# Side-chain substitutions in a minibinder against RsfS

The binder covers a patch of β-sheet on the ribosomal silencing factor RsfS from Bacteroidota, together with neighbouring loops and helical segments. This surface combines aromatic and aliphatic side chains with acidic groups and accessible backbone.

Target sequence: MIKNRNFENQLIVDAVVDSMKSKKAKNIVVMDFGRMRQMVCDYFVICQAANTPQAEAIADSIIYNLRHTPGLHPIGIEGRQNAEWILLDYGSVVVHVFQEKARQFYRIEDLWADAEFTHVAETD

Starting minibinder, 69 residues: DKEIFKKLYEALKEAKKLLKNGNPETALYFLPPFAEEVFKEADPEDREPLRILFYIFFTMIERAIKRNQ

Modelled complex:
Amino acid sequence: MIKNRNFENQLIVDAVVDSMKSKKAKNIVVMDFGRMRQMVCDYFVICQAANTPQAEAIADSIIYNLRHTPGLHPIGIEGRQNAEWILLDYGSVVVHVFQEKARQFYRIEDLWADAEFTHVAETD
Amino acid sequence: DKEIFKKLYEALKEAKKLLKNGNPETALYFLPPFAEEVFKEADPEDREPLRILFYIFFTMIERAIKRNQ
């Protein structure tokens, strides 16, 4: 039972990362909170967009792809109006699409610096 | 705005500590009035990012309360 839920989380993370790569997102980071029992979710997946149209395209790609595989809809969406920082809440996985200035200013990675960080290699 | 963000991050660190120690009800008591005050003082351009940050923490508190039930 627990193993199946961990497998499902990895499928979600992989789908999110693939969607980010397909839209040329930069600086993709996965934060694993598995040992931090008090966290809201198991993973943050964070990336950087160069501008508003790209941030919107990344978020739209994630929503579209996860709806098809594995068949999920976000339970919460924030920040689409300005698209400087977009949050997509999938329960066990929370997605953050930042433009550079917002990522540097709010430093949410620093709030949970004790998470396990994986820096995803970018594709050419 | 420097001082308000310093206060914000101290409050968020305290909320995080309360959640780690199994006290989500205490975090629920103090964080909402503080958030209201922060929104009143924030520049309009900061309100959306602040809403996102508080979304994360209120979601953490809500789920921690549900876990205790």

In the starting design, helix 3 lays Ile52, Leu53, Tyr55 and Ile56 across the sheet around target Trp85 and Leu87, while binder Met60 and Arg63 reach the loop carrying target Val40. Helix 1 meets target Phe105, Tyr106, Leu111 and Trp112.

All structures and outcomes come from computational prediction of the interface, with nothing measured in a laboratory. Each step applies the binder substitutions in its heading to the current lead, initially the starting design, and they are carried forward only if the variant outperforms it.

## Step 1: Asparagine in place of Lys20, tyrosine in place of Glu48, histidine in place of Ile56

Predicted affinity falls sharply. The variant cannot be placed reliably on the target, so its contacts are unknown. In the current lead, Glu48 hydrogen-bonds to target Asn82 and Ile56 rests on target Leu87 and Trp112; disturbing either site could be responsible.

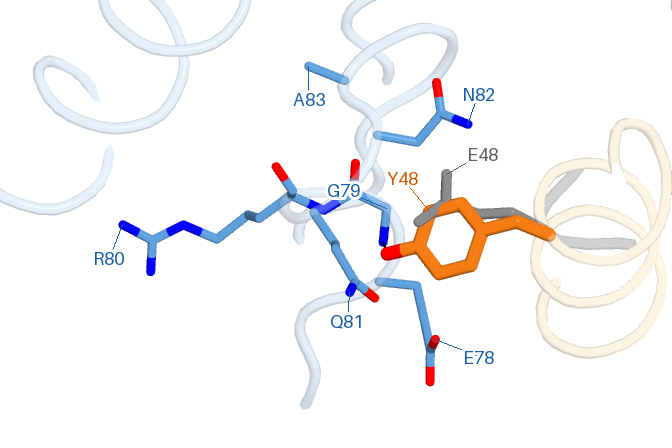
Tyrosine (orange) in place of Glu48 (gray), with target Gly79, Gln81 and Asn82 (blue). These views use one predicted model apiece and draw its polar contacts as dashes; the description keeps to bonds found in a majority of the models.

## Step 2: Histidine in place of Lys20, methionine in place of Ile52, valine in place of Met60

This variant underperforms by a wide margin in silico. His20 gains a hydrogen bond to target Gln38, but position 52 loses target Leu87 and the shorter Val60 no longer reaches target Trp112. Hydrogen bonds to the backbone of target Tyr106 and Asn82 also disappear. These losses plausibly outweigh the gain.

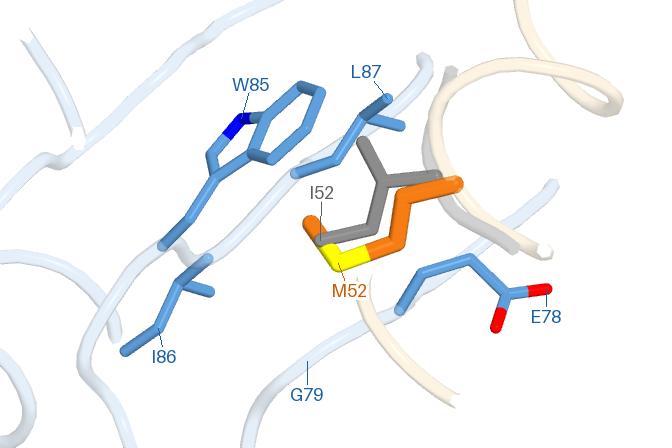
Methionine in place of Ile52, with target Glu78, Trp85 and Leu87.

## Step 3: Lysine in place of Arg51, methionine in place of Leu53

Predicted affinity is essentially unchanged. Lys51, like the arginine, only grazes target Glu78, and Met53 takes over the packing against target Trp85. Both substitutions conserve side-chain character, which may explain the tolerance despite some lost contact with target Val40.

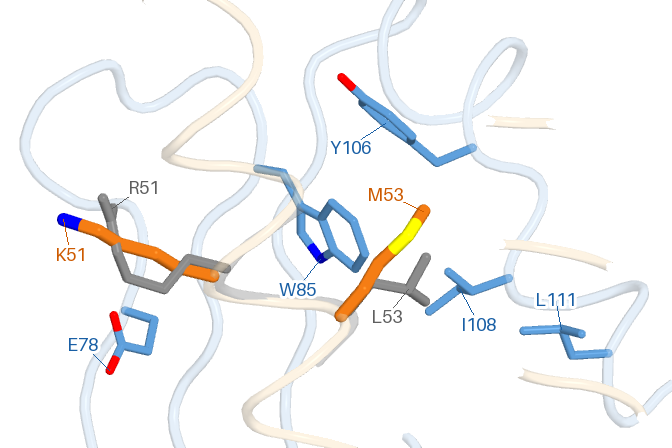
Lysine in place of Arg51 and methionine in place of Leu53, with target Glu78 and Trp85.

## Step 4: Threonine in place of Lys20, arginine in place of Ile56, serine in place of Arg63

The design underperforms in silico. The binder shifts, and Arg56 hydrogen-bonds to the backbone of target Trp85 while giving up target Trp112. Ser63 keeps only a hydrogen bond to target Asp89, where arginine forms a salt bridge. A charge at the hydrophobic site of Ile56 is one likely cost.

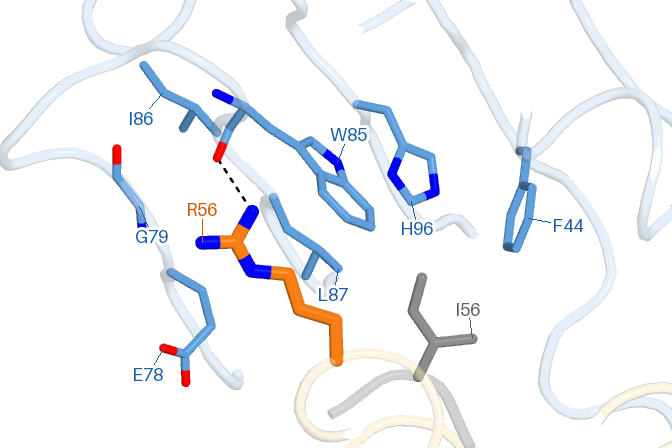
Arginine in place of Ile56, with target Glu78, Trp85 and Leu87.

## Step 5: Glutamate in place of both Leu19 and Lys20, alanine in place of Arg63

Predicted affinity falls. Both glutamates settle against target Gln38. Ala63 still touches target Val40 but cannot reproduce the arginine's salt bridge or its hydrogen bonds to the target backbone. The truncation, the added negative charge or both may be at fault.

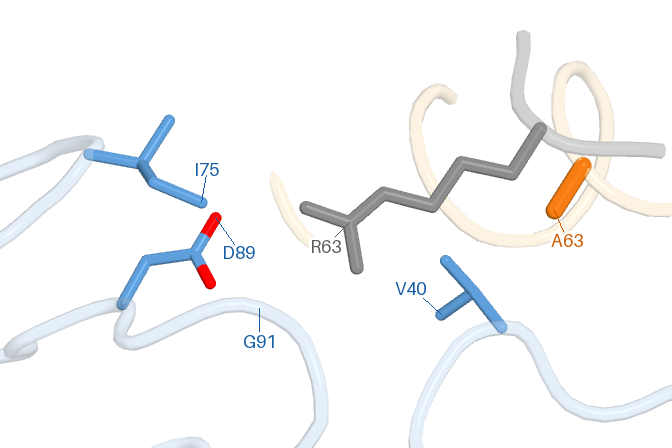
Alanine in place of Arg63, with target Val40, Asp89 and Gly91.

## Step 6: Glutamate in place of Pro32, tyrosine in place of Asp46

The variant outperforms the starting design in silico and becomes the current lead. Position 46 trades a hydrogen bond to target Tyr106 for aromatic packing against target Phe105. Glu32, in helix 2, has no stable target contact, so the tyrosine seems the likelier contributor, although removing a helical proline could also help the fold.

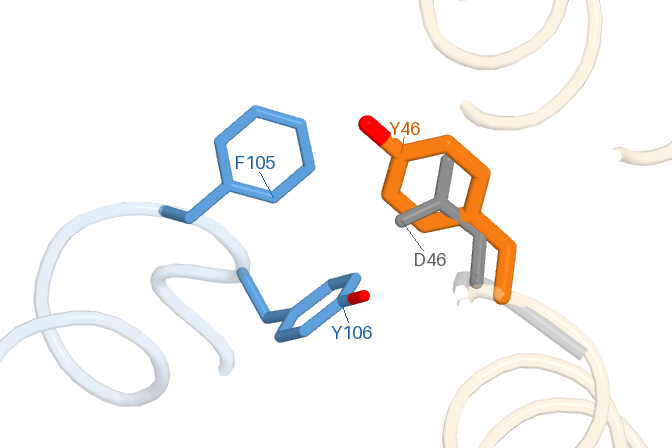
Tyrosine in place of Asp46, with target Phe105 and Tyr106.

## Step 7: Leucine in place of Pro49, phenylalanine in place of Leu53

A large fall in predicted affinity follows. Both new residues lie against target Trp85 and Tyr106, preserving the earlier contacts, but binder Tyr46 loses target Phe105. The contacts hardly explain so large an effect; the bulkier side chains may crowd this region.

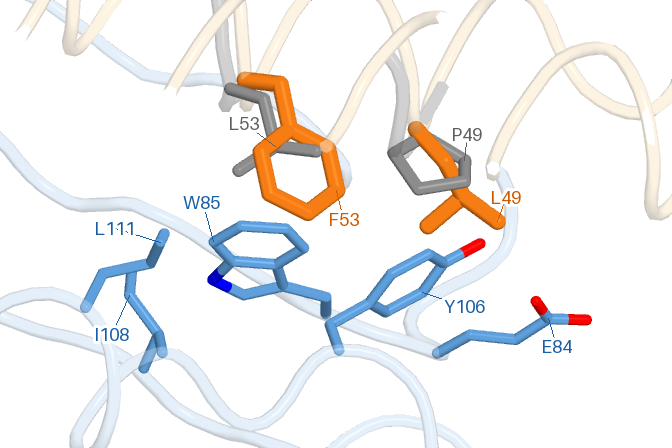
Leucine in place of Pro49 and phenylalanine in place of Leu53, with target Trp85 and Tyr106.

## Step 8: Valine in place of Tyr9, glutamine in place of Ile56

In silico, the pair underperforms. Val9 cannot make the tyrosine's hydrogen bond to the backbone of target Tyr106. Gln56 only brushes target Leu87 and Trp112, where isoleucine packs, suggesting that a polar amide suits this hydrophobic site poorly.

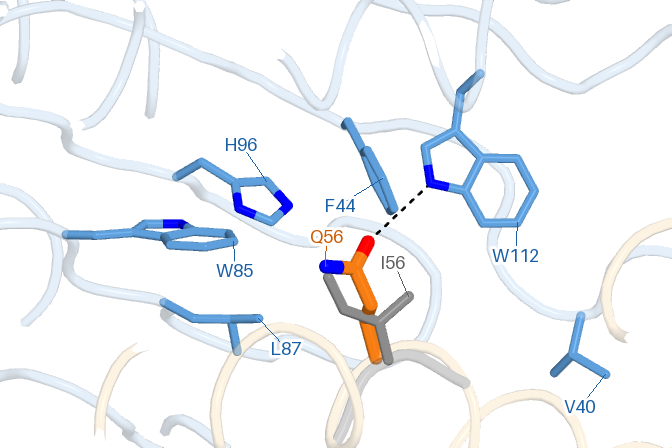
Glutamine in place of Ile56, with target Phe44, Leu87 and Trp112.

## Step 9: Methionine in place of both Phe5 and Ile52, asparagine in place of Tyr55

Predicted affinity falls steeply. The methionines keep their predecessors' partners, whereas Asn55 loses the tyrosine's packing across target Glu78, Leu87 and Asp89 and its hydrogen bond to Asp89. The missing ring is a probable cause, though binder Glu48 also lets go of target Asn82.

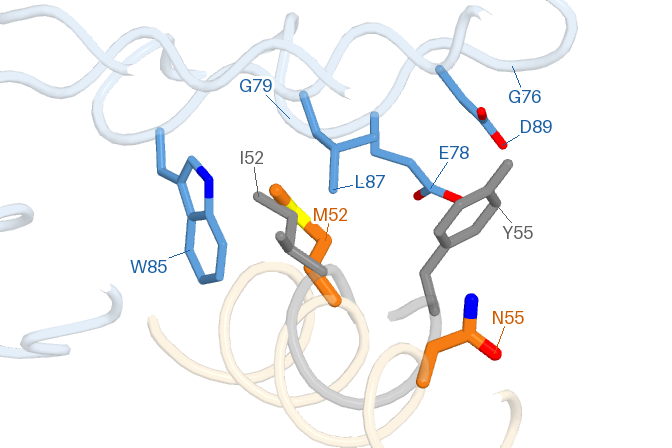
Methionine in place of Ile52 and asparagine in place of Tyr55, with target Glu78, Leu87 and Asp89.

## Step 10: Leucine in place of Tyr9, glutamine in place of Glu48, lysine in place of Pro49

The combination greatly underperforms in silico. No reliable arrangement of the complex emerges, leaving the cause uncertain. Leucine lacks the hydroxyl of Tyr9, which bonds to the target backbone, and lysine brings a long, charged chain where Pro49 fits against target Trp85 and Tyr106.

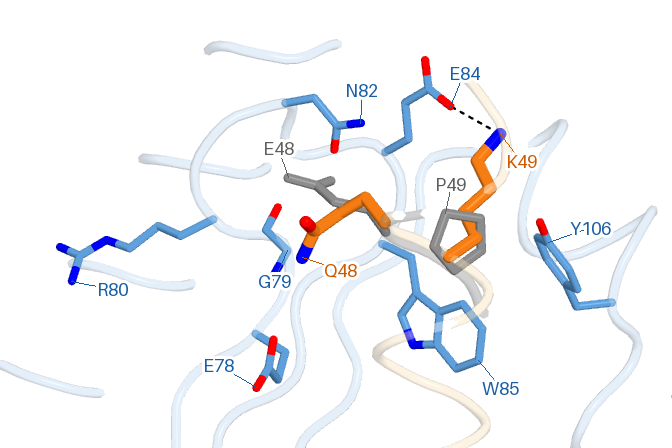
Glutamine in place of Glu48 and lysine in place of Pro49, with target Asn82, Trp85 and Tyr106.

## Step 11: Methionine in place of Tyr9, alanine in place of Lys16, proline in place of Ile52

Predicted affinity rises, and all three substitutions are kept. Met9 packs against target Tyr106 instead of bonding to its backbone, and Pro52 retains the isoleucine's partners. Ala16 nestles against target Leu111 and Trp112, with a backbone hydrogen bond to the latter, and binder Lys20 now reaches target Met36 and Trp112. Smaller side chains may let the helices sit closer, although binder Tyr46 and Glu48 lose contacts.

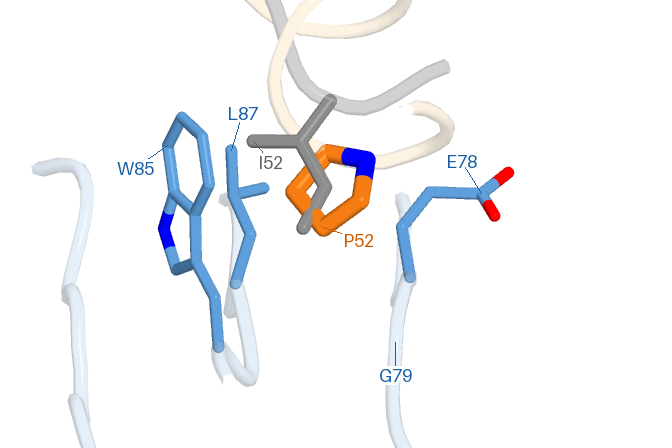
Proline in place of Ile52, with target Glu78, Trp85 and Leu87.

## Step 12: Methionine in place of Lys13, histidine in place of Tyr55, tyrosine in place of Phe57

This design underperforms heavily in silico. His55 keeps the hydrogen bond to target Asp89 but loses target Gly76. Tyr57 stays on target Leu111 and Trp112, while binder Ala16 loses its packing against the former and its bond to the latter. The added hydroxyl may disturb that close fit.

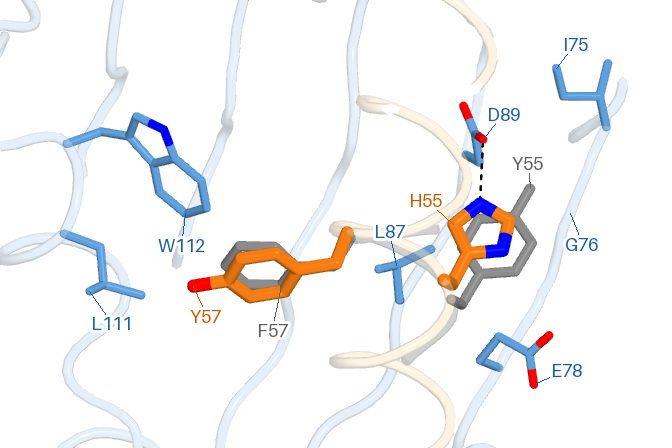
Histidine in place of Tyr55 and tyrosine in place of Phe57, with target Asp89, Leu111 and Trp112.

## Step 13: Serine in place of Asp1, leucine in place of Met60, alanine in place of Arg67

Predicted affinity holds about level, so the current lead stays. Leu60 keeps target Trp112 and exchanges target Met39 and Val40 for Cys41. Ala67 gives up a hydrogen bond to the backbone of target Gln38, perhaps offset by new contacts from binder Arg63 and Ala64. Ser1 stays clear of the target.

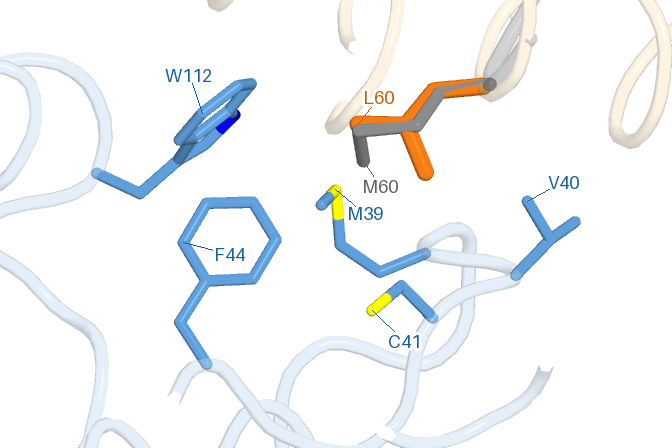
Leucine in place of Met60, with target Val40, Cys41 and Trp112.

## Step 14: Glutamine in place of Lys20, leucine in place of Met60, lysine in place of Arg63

The variant roughly matches the current lead in silico and is not retained. Salt bridges to target Asp114 and Asp89 give way to hydrogen bonds, from Gln20 to target Asp114 and from Lys63 to the backbone of target Gly91. Leu60 again meets target Cys41 and Trp112. Neither salt bridge appears essential.

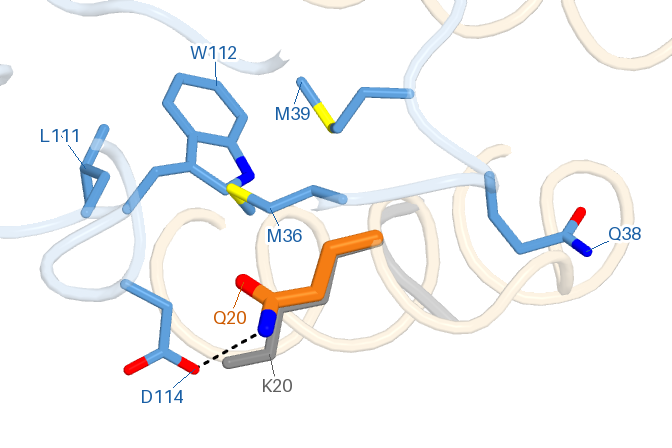
Glutamine in place of Lys20, with target Met36, Trp112 and Asp114.

## Step 15: Serine in place of Ala16, aspartate in place of Glu48, glutamate in place of Pro52

Predicted affinity falls a long way. All three new residues form hydrogen bonds, but Ser16 loses the alanine's packing against target Leu111 and Trp112, and Glu52 puts a carboxylate beside target Glu78. Charge repulsion and the burial of polar groups may cost more than these bonds return.

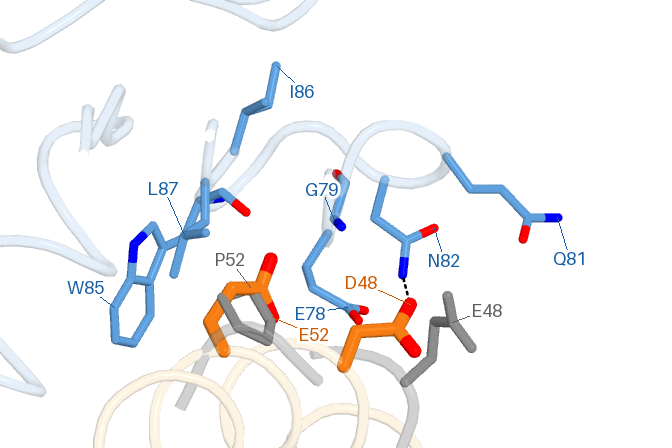
Aspartate in place of Glu48 and glutamate in place of Pro52, with target Glu78, Asn82 and Trp85.

## Step 16: Alanine in place of Leu12, methionine in place of Leu50, leucine in place of Ile56

The design outperforms the current lead in silico and replaces it. Leu56 keeps target Phe44 and Leu87 and reaches target His96 instead of Val94. Ala12 and Met50 both touch the target less than their predecessors. A better fit of leucine's branching is plausible, but its effect is not isolated.

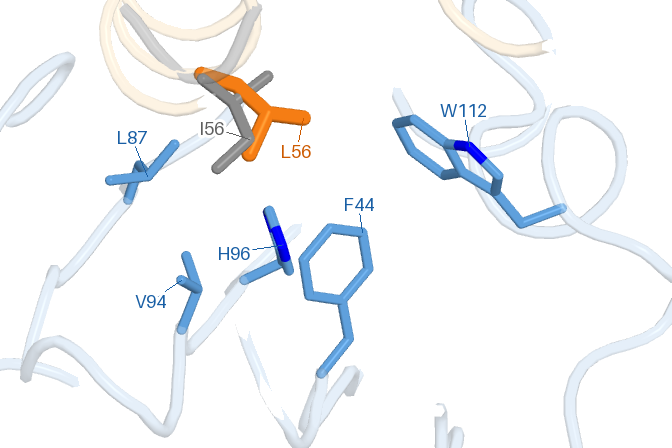
Leucine in place of Ile56, with target Phe44, Leu87, Val94 and His96.

## Step 17: Alanine in place of Phe5, glutamate in place of both Asn21 and Leu28

Little changes in predicted affinity, and the current lead stands. Ala5 gives up most of the ring's contact with target Phe105 and Tyr106, but binder Met9 picks up the former and may compensate. Glu21 only skims target Gln38, and Glu28 lies outside the interface.

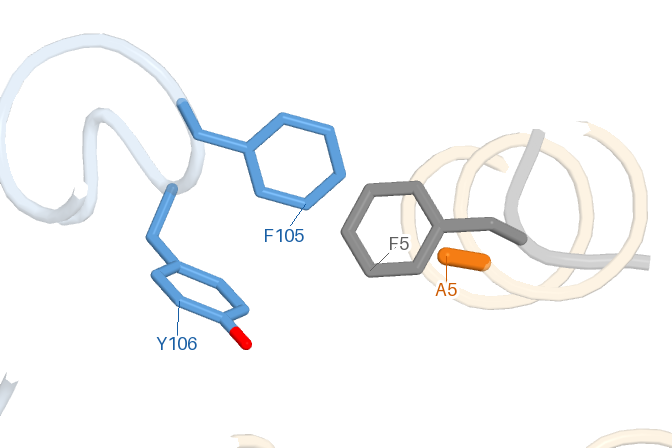
Alanine in place of Phe5, with target Phe105 and Tyr106.

## Step 18: Isoleucine in place of Phe5, glutamine in place of Arg63, lysine in place of Arg67

These substitutions are about neutral in silico and are not kept. Ile5 retains target Phe105, and Gln63 stays on target Val40 without the salt bridge. Lys67 bonds to the target backbone at Arg37 instead of Gln38 and Met39. These outer positions appear adaptable.

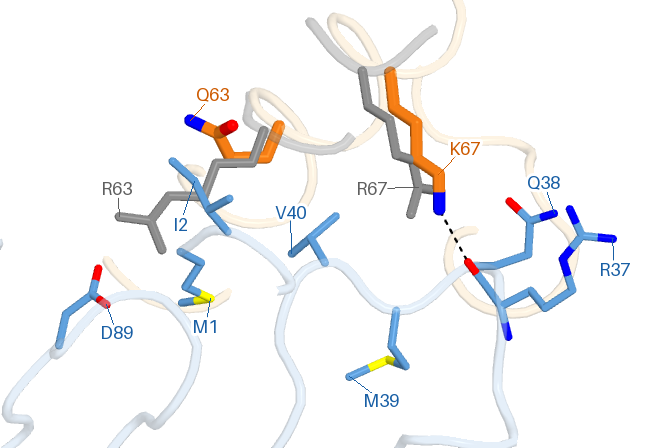
Glutamine in place of Arg63 and lysine in place of Arg67, with target Arg37, Val40 and Asp89.

## Step 19: Leucine in place of Met50, tyrosine in place of both Thr59 and Met60

Predicted affinity falls greatly. Leu50 regains target Tyr106, and Tyr59 makes only glancing contact. Tyr60 hydrogen-bonds to target Asp89 and Gly91 but leaves target Met39 and Trp112, and binder Ala16 loses its bond to that tryptophan. The large rings may disrupt the packing around it.

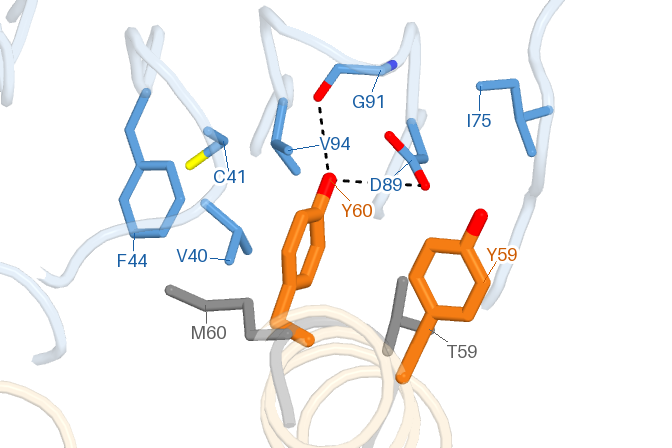
Tyrosine in place of both Thr59 and Met60, with target Val40, Asp89 and Gly91.

## The resulting design

The design from step 16 is the best overall and far outperforms the start in silico, with a confidently predicted interface. It carries Glu32 and Tyr46 from step 6, Met9, Ala16 and Pro52 from step 11, and Ala12, Met50 and Leu56 from step 16.

Final sequence: DKEIFKKLMEAAKEAAKLLKNGNPETALYFLEPFAEEVFKEADPEYREPMRPLFYLFFTMIERAIKRNQ

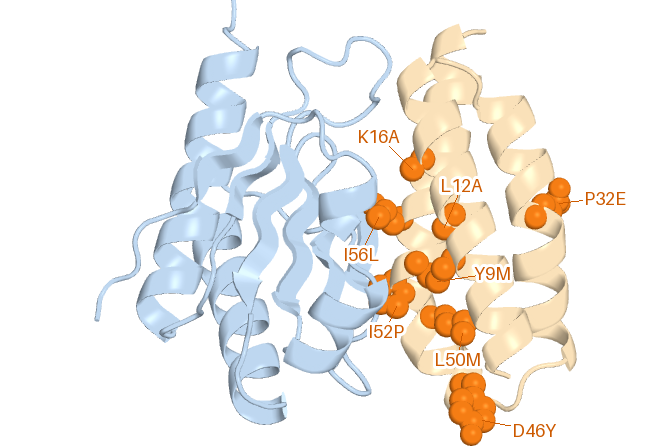
The final complex, with the target pale blue, the binder pale orange and side chains that differ from the start as orange spheres.

## What the predictions favor against RsfS

Because the substitutions come in groups, preferences at single positions are inferences. The predictions favor a compact hydrophobic face on helix 3 over target Trp85 and Leu87: proline at binder positions 49 and 52, leucine or methionine at 53, and leucine at 56. Beside these, tyrosine at 55 both covers the sheet and hydrogen-bonds to target Asp89. Around target Leu111 and Trp112, they favor alanine at binder position 16, phenylalanine at 57, and methionine or leucine at 60.

The edges are more permissive. Binder positions 5 and 67 accept even alanine, while 20 and 63 accept long polar side chains with or without a salt bridge.

The changes to avoid are those that accompany lower predicted affinity: polar or charged residues at 56, methionine or glutamate at 52, larger residues at 49, phenylalanine at 53, smaller residues at 55, added hydroxyls at 16 or 57, valine or tyrosine at 60, and very short side chains at 63. In these models, new hydrogen bonds generally fail to make up for lost hydrophobic packing.